# Designing a Helical Binder for an Acyl Carrier Protein

The binder covers one face of its target where a greasy patch, centered on a phenylalanine, lies beside a rim of acidic side chains. The target is an acyl carrier protein from an unclassified member of the Sorangiineae, and the binder is a minibinder of 94 residues.

Target sequence: MITRDDILRLFIAAEIHVTGSELDDHAPLAQQGLDSLDMANLLFQLEQSYQFSISPTEASRLRTLQDMIDCASARTAGRAANAR

Starting binder sequence: SDLEEILDELREEARRLFRELKRKRERAKREGKPDPELDRIIDDLTIATYVAYNIGKEKYEEAIAGKVSEEVVEIYISIVKSLFKILRELAKLI

Predicted complex (target, then binder):
């Protein structure tokens, strides 16, 4: 299960200087201090850390911290469940 | 394949370019010299670059499945490279 803290560690790798404790998990990150440069880098980090590709449609729906947690969790859970 | 390696290199180049642009934007803000119109243009082109790259990856997967020509992938690679050139010129204005 991918946690909130797991995703927040990606902020460090993406050089995003927003304090995770001040984020609303369900509000758009673009309204909480992340610009398009931050979002693009965060999505690159998400893809790299969890070894999946984000489609253009999927990327358009990844707007909140919770969206990213859910996306990473679903991708890792799906891989683990289908590994046999 | 050569196209997959090129796409991987574009991803890393995009990541470095976006980080450089972000650092410059933050410096301009700290110096009291924000440029909202330039920021908006850069943000729009950043979105376009990310989208074009992801479409290129999608078309690559379709190409190895035999559904599209590799020429389509090469077109998106060219689009991304052109967007990089524009963004690098804009970086000089920050």
């Amino acid at each position: 299960m991918i946690t909130r803290d797991d995703i927040l560690r990606l902020f460090i790798a993406a050089e995003i200087h927003v304090t995770g404790s001040e984020l609303d998990d369900h509000a758009p990150l673009a309204q909480q201090g992340l610009d398009s440069l931050d979002m693009a880098n965060l999505l690159f980090q998400l893809e790299q850390s969890y070894q999946f590709s984000i489609s253009p449609t999927e990327a358009s729906r990844l707007r909140t911290l919770q969206d990213m947690i859910d996306c990473a969790s679903a991708r890792t859970a799906g891989r683990a469940a289908n590994a046999r | 394949s050569d196209l997959e390696e090129i796409l991987d290199e574009l991803r890393e180049e995009a990541r470095r370019l976006f980080r450089e642009l972000k650092r410059k934007r933050e410096r301009a803000k700290r110096e009291g010299k924000p440029d909202p119109e330039l920021d908006r243009i850069i943000d729009d082109l950043t979105i376009a670059t990310y989208v074009a790259y992801n479409i290129g990856k999608e078309k690559y997967e379709e190409a190895i499945a035999g559904k599209v020509s590799e020429e389509v992938v090469e077109i998106y690679i060219s689009i991304v490279k052109s967007l990089f050139k524009i963004l690098r010129e804009l970086a000089k204005l920050i």

On the target, Leu37, Ala40, Leu43 and Phe44 form the greasy patch, with Glu15, Asp35, Asp38 and Glu47 among the acids around it. Ser36 lies in the Asp-Ser-Leu motif, where acyl carrier proteins carry their prosthetic group.

The binder meets this face with two helices. From helix 1, Phe18 sits against the target's Leu37, Ala40 and Phe44, while Arg19, Lys22, Arg23 and Arg25 pair with its acids. From helix 2, Tyr50 and Tyr53 reach Phe44, and Asn54 meets Pro56.

The structures and the binding outcomes below are all computed; none has been measured. Each variant is compared with the best design so far, which at first is the starting binder.

## 1. Glutamine in place of Arg15

Arg15, on the binder's helix 1, lies against the target's Phe44. The mutation replaces its long, charged side chain with a shorter, neutral one.

If the binder takes on glutamine here, its engagement with the target will likely be enhanced, so the mutation is kept. Gln15 still touches Phe44 and now hydrogen-bonds to the target's Gln48. A neutral polar side chain probably suits this spot, which offers a polar partner beside an aromatic ring.

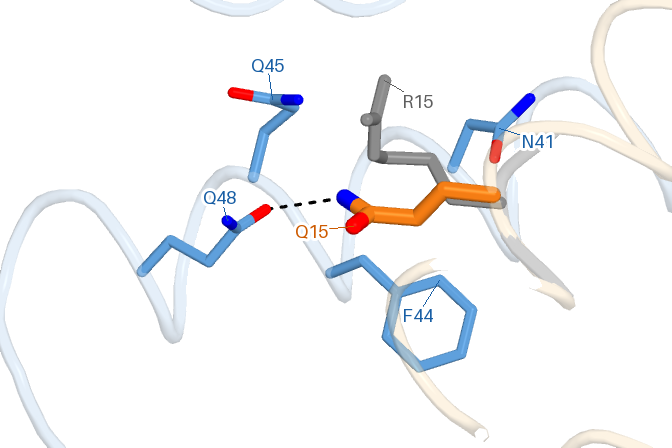
Glutamine in place of Arg15, with the old side chain in gray, the new one in orange, and the target's Asn41, Phe44, Gln45 and Gln48 in blue. Throughout, dashed lines are the polar contacts of just the one model drawn; the text counts only contacts that most of the models share.

## 2. Asparagine in place of Asp35

The binder's Asp35 sits in the loop between the two helices and has no lasting contact with the target. Asparagine is similar in size but carries no charge.

It is the Asp35-to-asparagine variant whose binding is assessed here, and that binding is predicted to be on par with that of the best design so far, which stays as it was. Asn35 finds no lasting target contact either. The likely reason is simply that this position lies away from the interface.

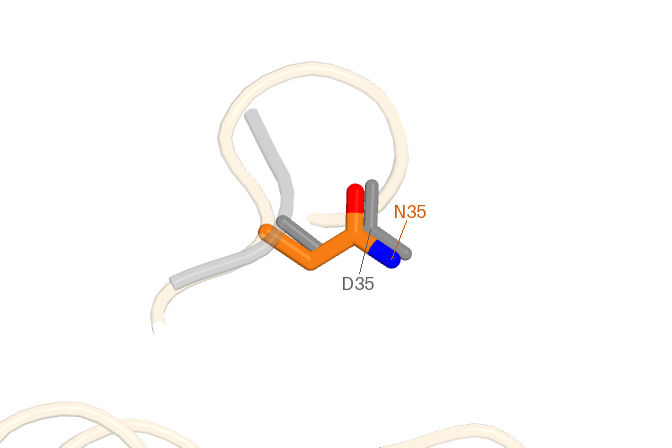
Asparagine in place of the binder's Asp35, with no target residue close enough to be drawn.

## 3. Isoleucine in place of Phe18, tyrosine in place of Arg23

Both residues are on helix 1. Phe18 touches the target's Leu37, Ala40 and Phe44, and Arg23 forms a salt bridge with its Glu15.

The double variant, scored against the target: a large predicted loss in affinity. It is not kept. Ile18 still reaches Leu37 and Phe44 but not Ala40, while Tyr23 has no lasting target contact. Losing an aromatic ring and a positive charge together may explain the drop, though the pair cannot show which loss matters more.

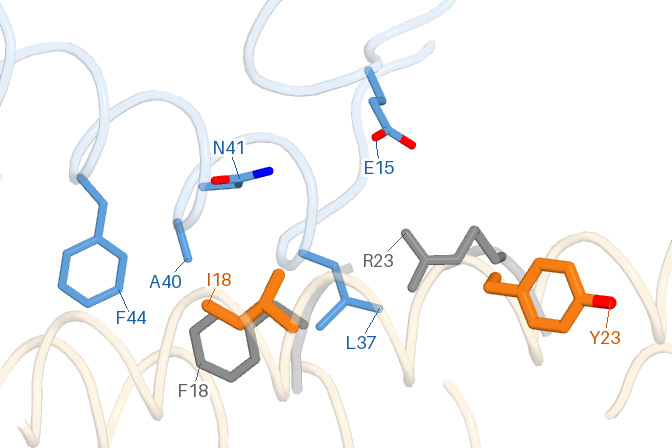
Isoleucine in place of Phe18 and tyrosine in place of Arg23, near the target's Glu15, Leu37, Ala40, Asn41 and Phe44.

## 4. Histidine in place of Gln15

This variant returns to position 15, where glutamine touches the target's Phe44 and hydrogen-bonds to Gln48. Histidine is also polar, but it brings a ring.

Checked in silico, histidine at this position looks like a binder downgrade, and Gln15 stays. His15 rests on the target's Asn41 instead of Phe44, and the hydrogen bond to Gln48 now comes from the binder's Arg11. The bulkier ring probably cannot serve the ring and the polar neighbor together as glutamine does.

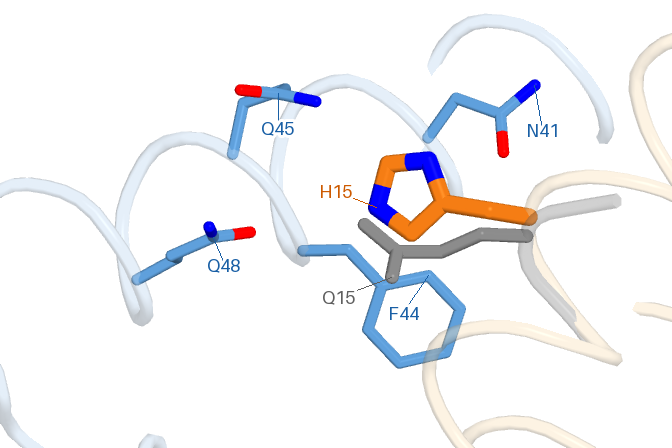
Histidine in place of Gln15, near the target's Asn41, Phe44, Gln45 and Gln48.

## 5. Leucine in place of Phe18, valine in place of Tyr53

Phe18 again gives up its ring, this time for leucine. On helix 2, Tyr53, which lies against the target's Phe44, becomes the much smaller valine.

In comparison to the best design so far, the binder carrying both mutations shows a large predicted loss of affinity for the target, and neither is kept. Leu18 touches Leu37, Asn41 and Phe44, and Val53 still meets Phe44. Since most contacts survive, the contact list alone does not account for the loss. Two aromatic rings fewer around a greasy patch is a plausible cause, but the two effects cannot be separated.

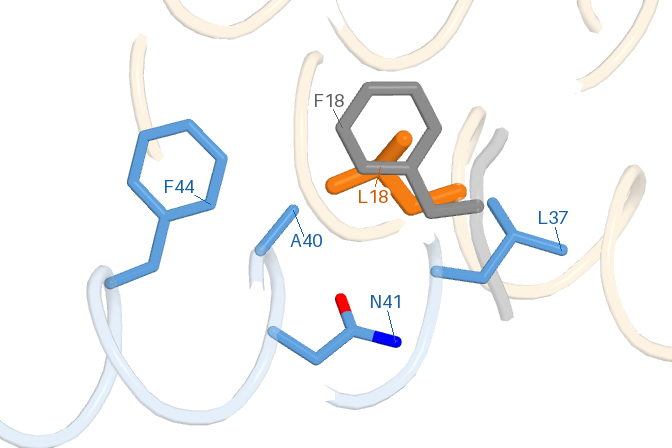
Leucine in place of Phe18, near the target's Leu37, Ala40, Asn41 and Phe44.

## 6. Leucine in place of Arg19

In the best design so far, Arg19 on helix 1 lies along the target's Glu15 and hydrogen-bonds to the backbone of its Ala13. Leucine can offer neither charge nor a side-chain hydrogen bond.

If the binder takes on leucine here, its engagement with the target will likely be enhanced, and the mutation joins the best design. Leu19 rests on the target's Glu15 and Asn41. Perhaps a compact greasy side chain gains more at this edge of the patch than the arginine did, with Arg23 still available to pair with Glu15.

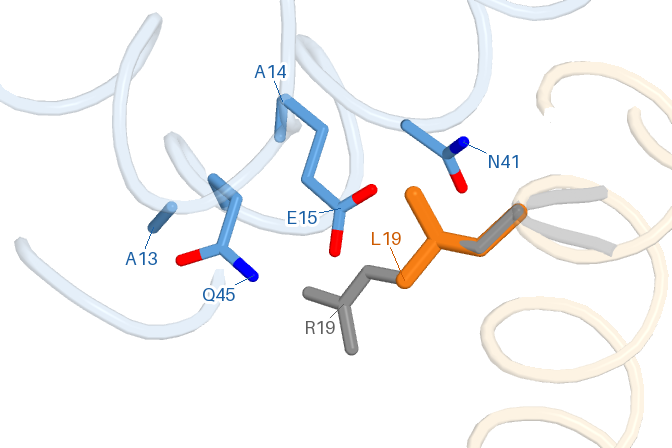
Leucine in place of Arg19, near the target's Ala13, Ala14, Glu15, Asn41 and Gln45.

## 7. Proline in place of Phe18

Here Phe18 changes alone. Its ring touches the target's Leu37, Ala40 and Phe44 from within helix 1, and proline is both smaller and a poor fit inside a helix.

It is the Phe18-to-proline variant whose binding is assessed here, and that binding is predicted to be far weaker than that of the best design so far. Phe18 stays. The model does not place Pro18 reliably, so no new contacts can be read. Disruption of the helix, along with loss of the ring, is the likely cause.

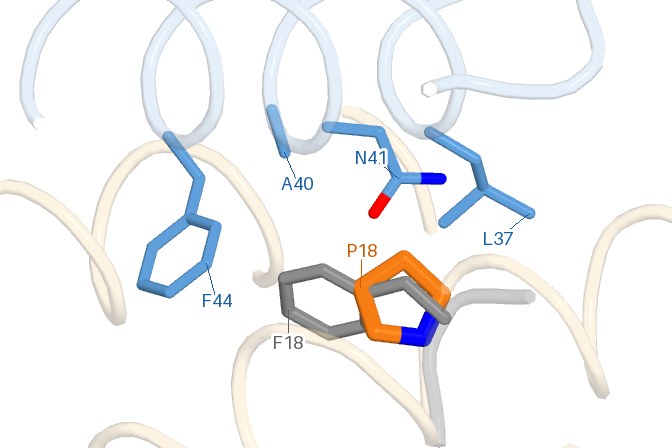
Proline in place of Phe18, near the target's Leu37, Ala40, Asn41 and Phe44.

## 8. Histidine in place of Arg11, asparagine in place of Ile47

Arg11, near the start of helix 1, touches the target's Phe44. Ile47, on helix 2, touches its Ser36.

The double variant, scored against the target: a large predicted loss in affinity. Both mutations are dropped. His11 keeps its contact with Phe44, Asn47 has no lasting contact, and the binder's Tyr50 no longer reaches Ala40. Weaker positive charge at position 11 may contribute, but the pair leaves the blame undivided.

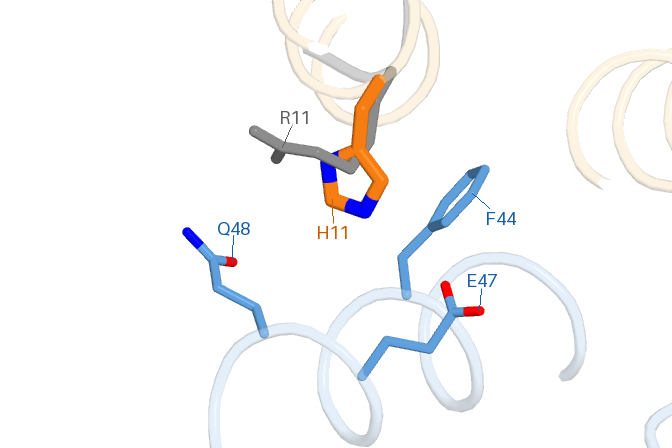
Histidine in place of Arg11, near the target's Phe44, Glu47 and Gln48.

## 9. Asparagine in place of Gln15, aspartate in place of Lys22

Gln15 touches the target's Phe44 and hydrogen-bonds to Gln48. Lys22, farther along helix 1, forms salt bridges with Asp35 and Asp38 and lies against Leu37.

Checked in silico, this pair looks like a severe binder downgrade, and it is not kept. Neither new side chain is placed reliably. The likeliest reason is charge: aspartate at position 22 would put a negative group where the target already has two. The shorter Asn15 may also play a part.

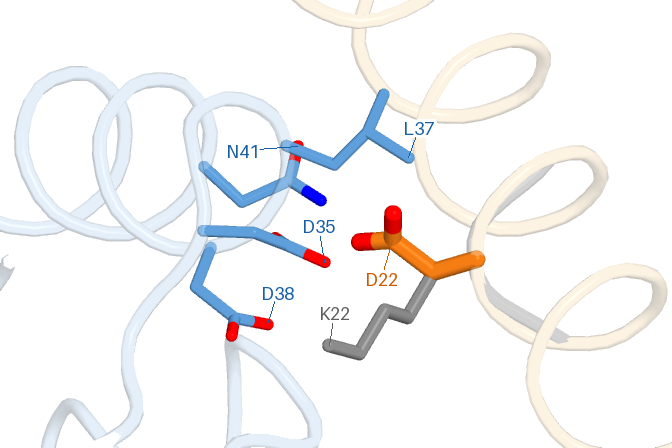
Aspartate in place of Lys22, laid onto the earlier design's pose, near the target's Asp35, Leu37, Asp38 and Asn41.

## 10. Leucine in place of Asp43

Asp43, on helix 2, touches the target's Ser36 but sits close to its Asp35, a like charge. Leucine removes that charge and adds a greasy surface.

In comparison to the best design so far, the binder carrying leucine shows no predicted change in affinity for the target, so Asp43 remains. Leu43 touches Asp35 and Leu37, and its backbone hydrogen-bonds to Ser36. Meanwhile, the binder's Lys22 gives up its salt bridge with Asp35 and its contact with Leu37. Relief of the like charge may be offset by that loss.

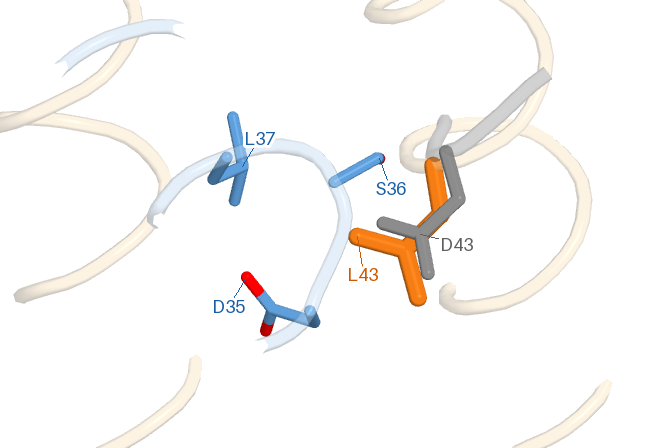
Leucine in place of Asp43, near the target's Asp35, Ser36 and Leu37.

## 11. Proline in place of Glu58

Glu58 lies on helix 2, toward the edge of the interface, where it touches the target's Pro56.

If the binder takes on proline here, its engagement with the target will likely be badly impaired, and Glu58 stays. The new residue has no reliable placement. Because proline fits poorly within a helix, damage to helix 2 is a more likely cause than the loss of one edge contact.

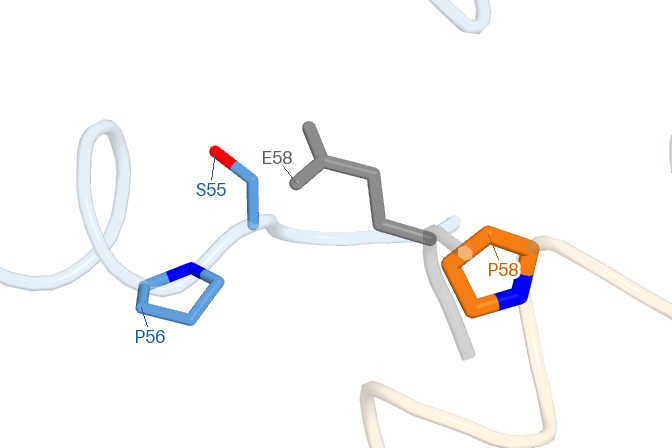
Proline in place of Glu58, near the target's Ser55 and Pro56.

## 12. Aspartate in place of Arg11, lysine in place of Phe18

Arg11 touches the target's Phe44, and Phe18 touches Leu37, Ala40 and Phe44. One mutation reverses a charge; the other puts a charge in place of a ring.

It is this double variant whose binding is assessed here, and that binding is predicted to be far weaker than that of the best design so far, which is unchanged. Neither new side chain is placed reliably. A charged lysine is probably unwelcome against the greasy patch, although the share owed to Asp11 is unknown.

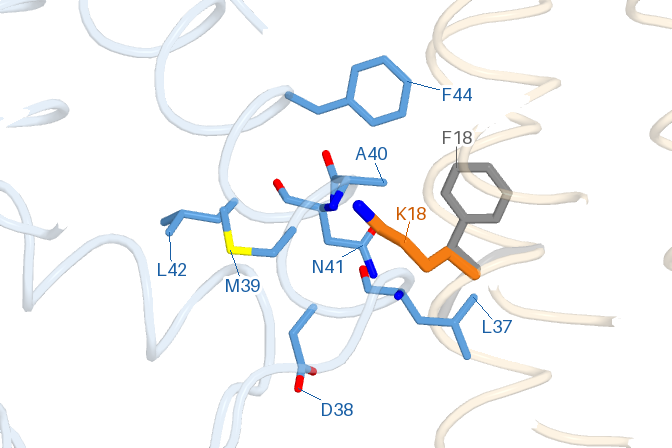
Lysine in place of Phe18, laid onto the earlier design's pose, near the target's Leu37, Ala40 and Phe44, among others.

## 13. Leucine in place of Arg11

Now Arg11 changes alone. It touches the target's Phe44, and leucine could make a similar greasy contact without the charge.

The leucine variant, scored against the target: a large predicted loss in affinity. Arg11 stays. Leu11 touches both Phe44 and Gln48, so lost contact at this position is not the explanation. The missing positive charge, on a face rich in acids, is a reasonable suspect.

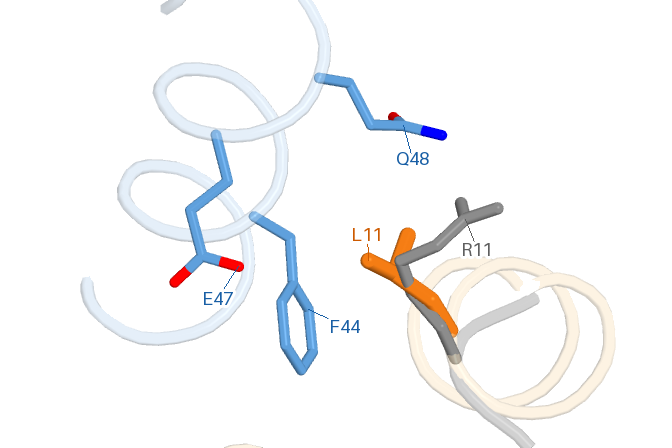
Leucine in place of Arg11, near the target's Phe44, Glu47 and Gln48.

## 14. Aspartate in place of Ile47, glutamine in place of Asn54

Both positions are on helix 2. Ile47 touches the target's Ser36, and Asn54 touches its Pro56.

Checked in silico, the pair looks like a binder upgrade, and both mutations are kept. Asp47 hydrogen-bonds to Ser36, Gln54 still touches Pro56, and the binder's Lys57 now forms a salt bridge with Glu47. A polar side chain facing a serine is a sensible match, but the gain belongs to the pair, not to either mutation alone.

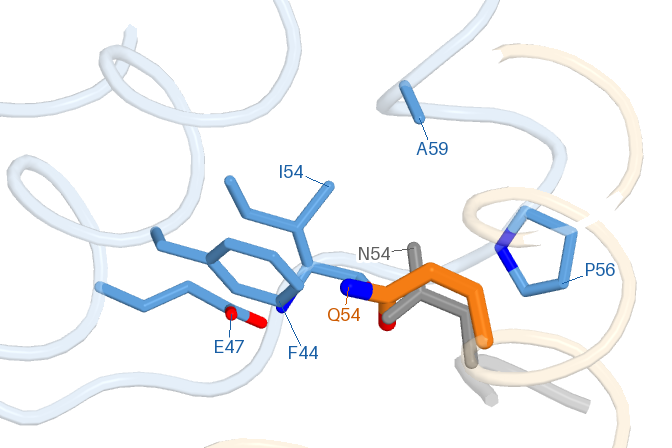
Glutamine in place of Asn54, near the target's Phe44, Glu47, Ile54, Pro56 and Ala59.

## 15. Tyrosine in place of Ala14, tyrosine in place of Arg25

The binder's Ala14 is a small residue on helix 1 that touches the target's Phe44. Arg25, farther along the same helix, forms a salt bridge with the target's Asp35.

In comparison to the best design so far, the binder carrying both tyrosines shows a large predicted loss of affinity for the target, and neither is kept. Neither ring is placed reliably. Crowding at position 14 and the lost charge at position 25 are both plausible causes, and the pair cannot rank them.

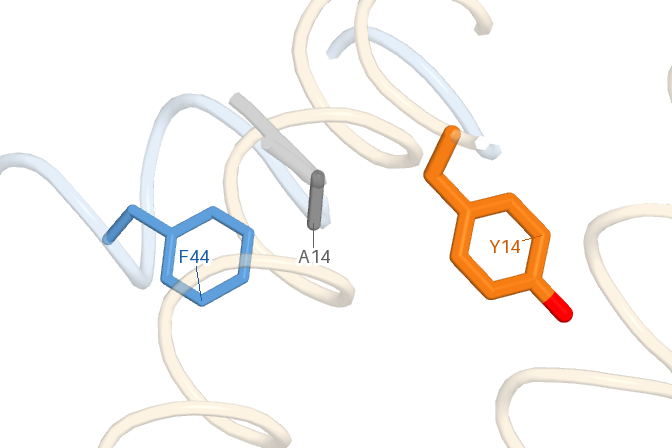
Tyrosine in place of the binder's Ala14, laid onto the earlier design's pose, near the target's Phe44.

## 16. Methionine in place of Tyr50

Tyr50, on helix 2, touches the target's Ala40, Leu43 and Phe44. Methionine is greasy and flexible but has no ring.

If the binder takes on methionine here, its engagement with the target will likely be preserved, and Tyr50 remains. Met50 touches the same three residues, which probably explains the even result: a long greasy side chain seems to be enough.

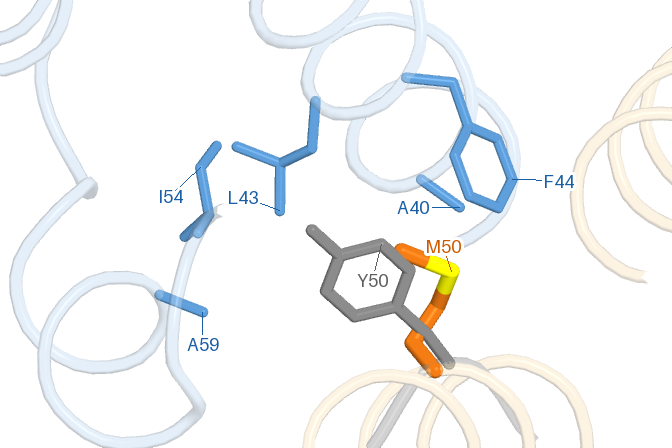
Methionine in place of Tyr50, near the target's Ala40, Leu43, Phe44, Ile54 and Ala59.

## The best design overall

The best design is the one reached with variant 14. It carries Gln15, Leu19, Asp47 and Gln54, and it is predicted to bind far better than the starting binder.

Final binder sequence: SDLEEILDELREEAQRLFLELKRKRERAKREGKPDPELDRIIDDLTDATYVAYQIGKEKYEEAIAGKVSEEVVEIYISIVKSLFKILRELAKLI

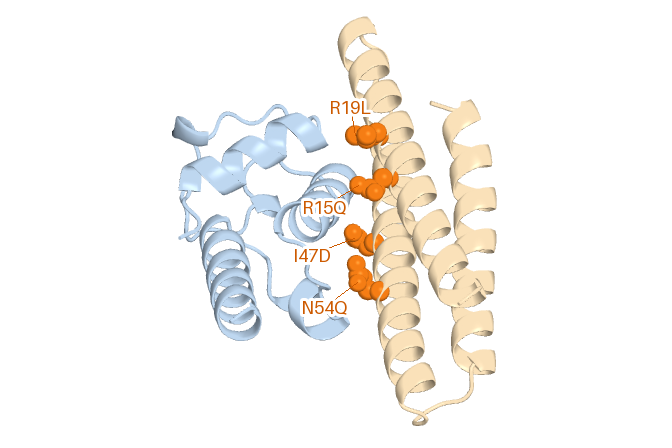
The whole final complex, with the target in pale blue, the binder in pale orange, and the side chains that differ from the start as orange spheres.

## What this target wants from a binder

The predictions favor an aromatic side chain at the center of the patch. Phe18 meets the target's Leu37, Ala40 and Phe44, and all four replacements fare far worse, though only proline was tried alone. Tyr50 is more forgiving, since methionine does as well. Tyr53 is best left alone, as valine was tried only in a losing pair.

Around the patch, they favor positive charge facing the target's acids. Arg11 is the clearest case: even leucine, tried alone, costs a great deal. Lys22, Arg23 and Arg25 pair with acids too, but their replacements came only within pairs, so their individual worth is less certain.

Charge is not the answer everywhere. Position 15 favors glutamine over arginine or histidine, and position 19 favors leucine over arginine. Near the target's Ser36 and Pro56, Asp47 and Gln54 do well together, while Asp43 can become leucine at no predicted cost.

The main things to avoid are proline within either helix and, less certainly, negative charge facing Asp35 and Asp38 from position 22, or bulk at position 14. Loop position 35 appears to offer little to gain.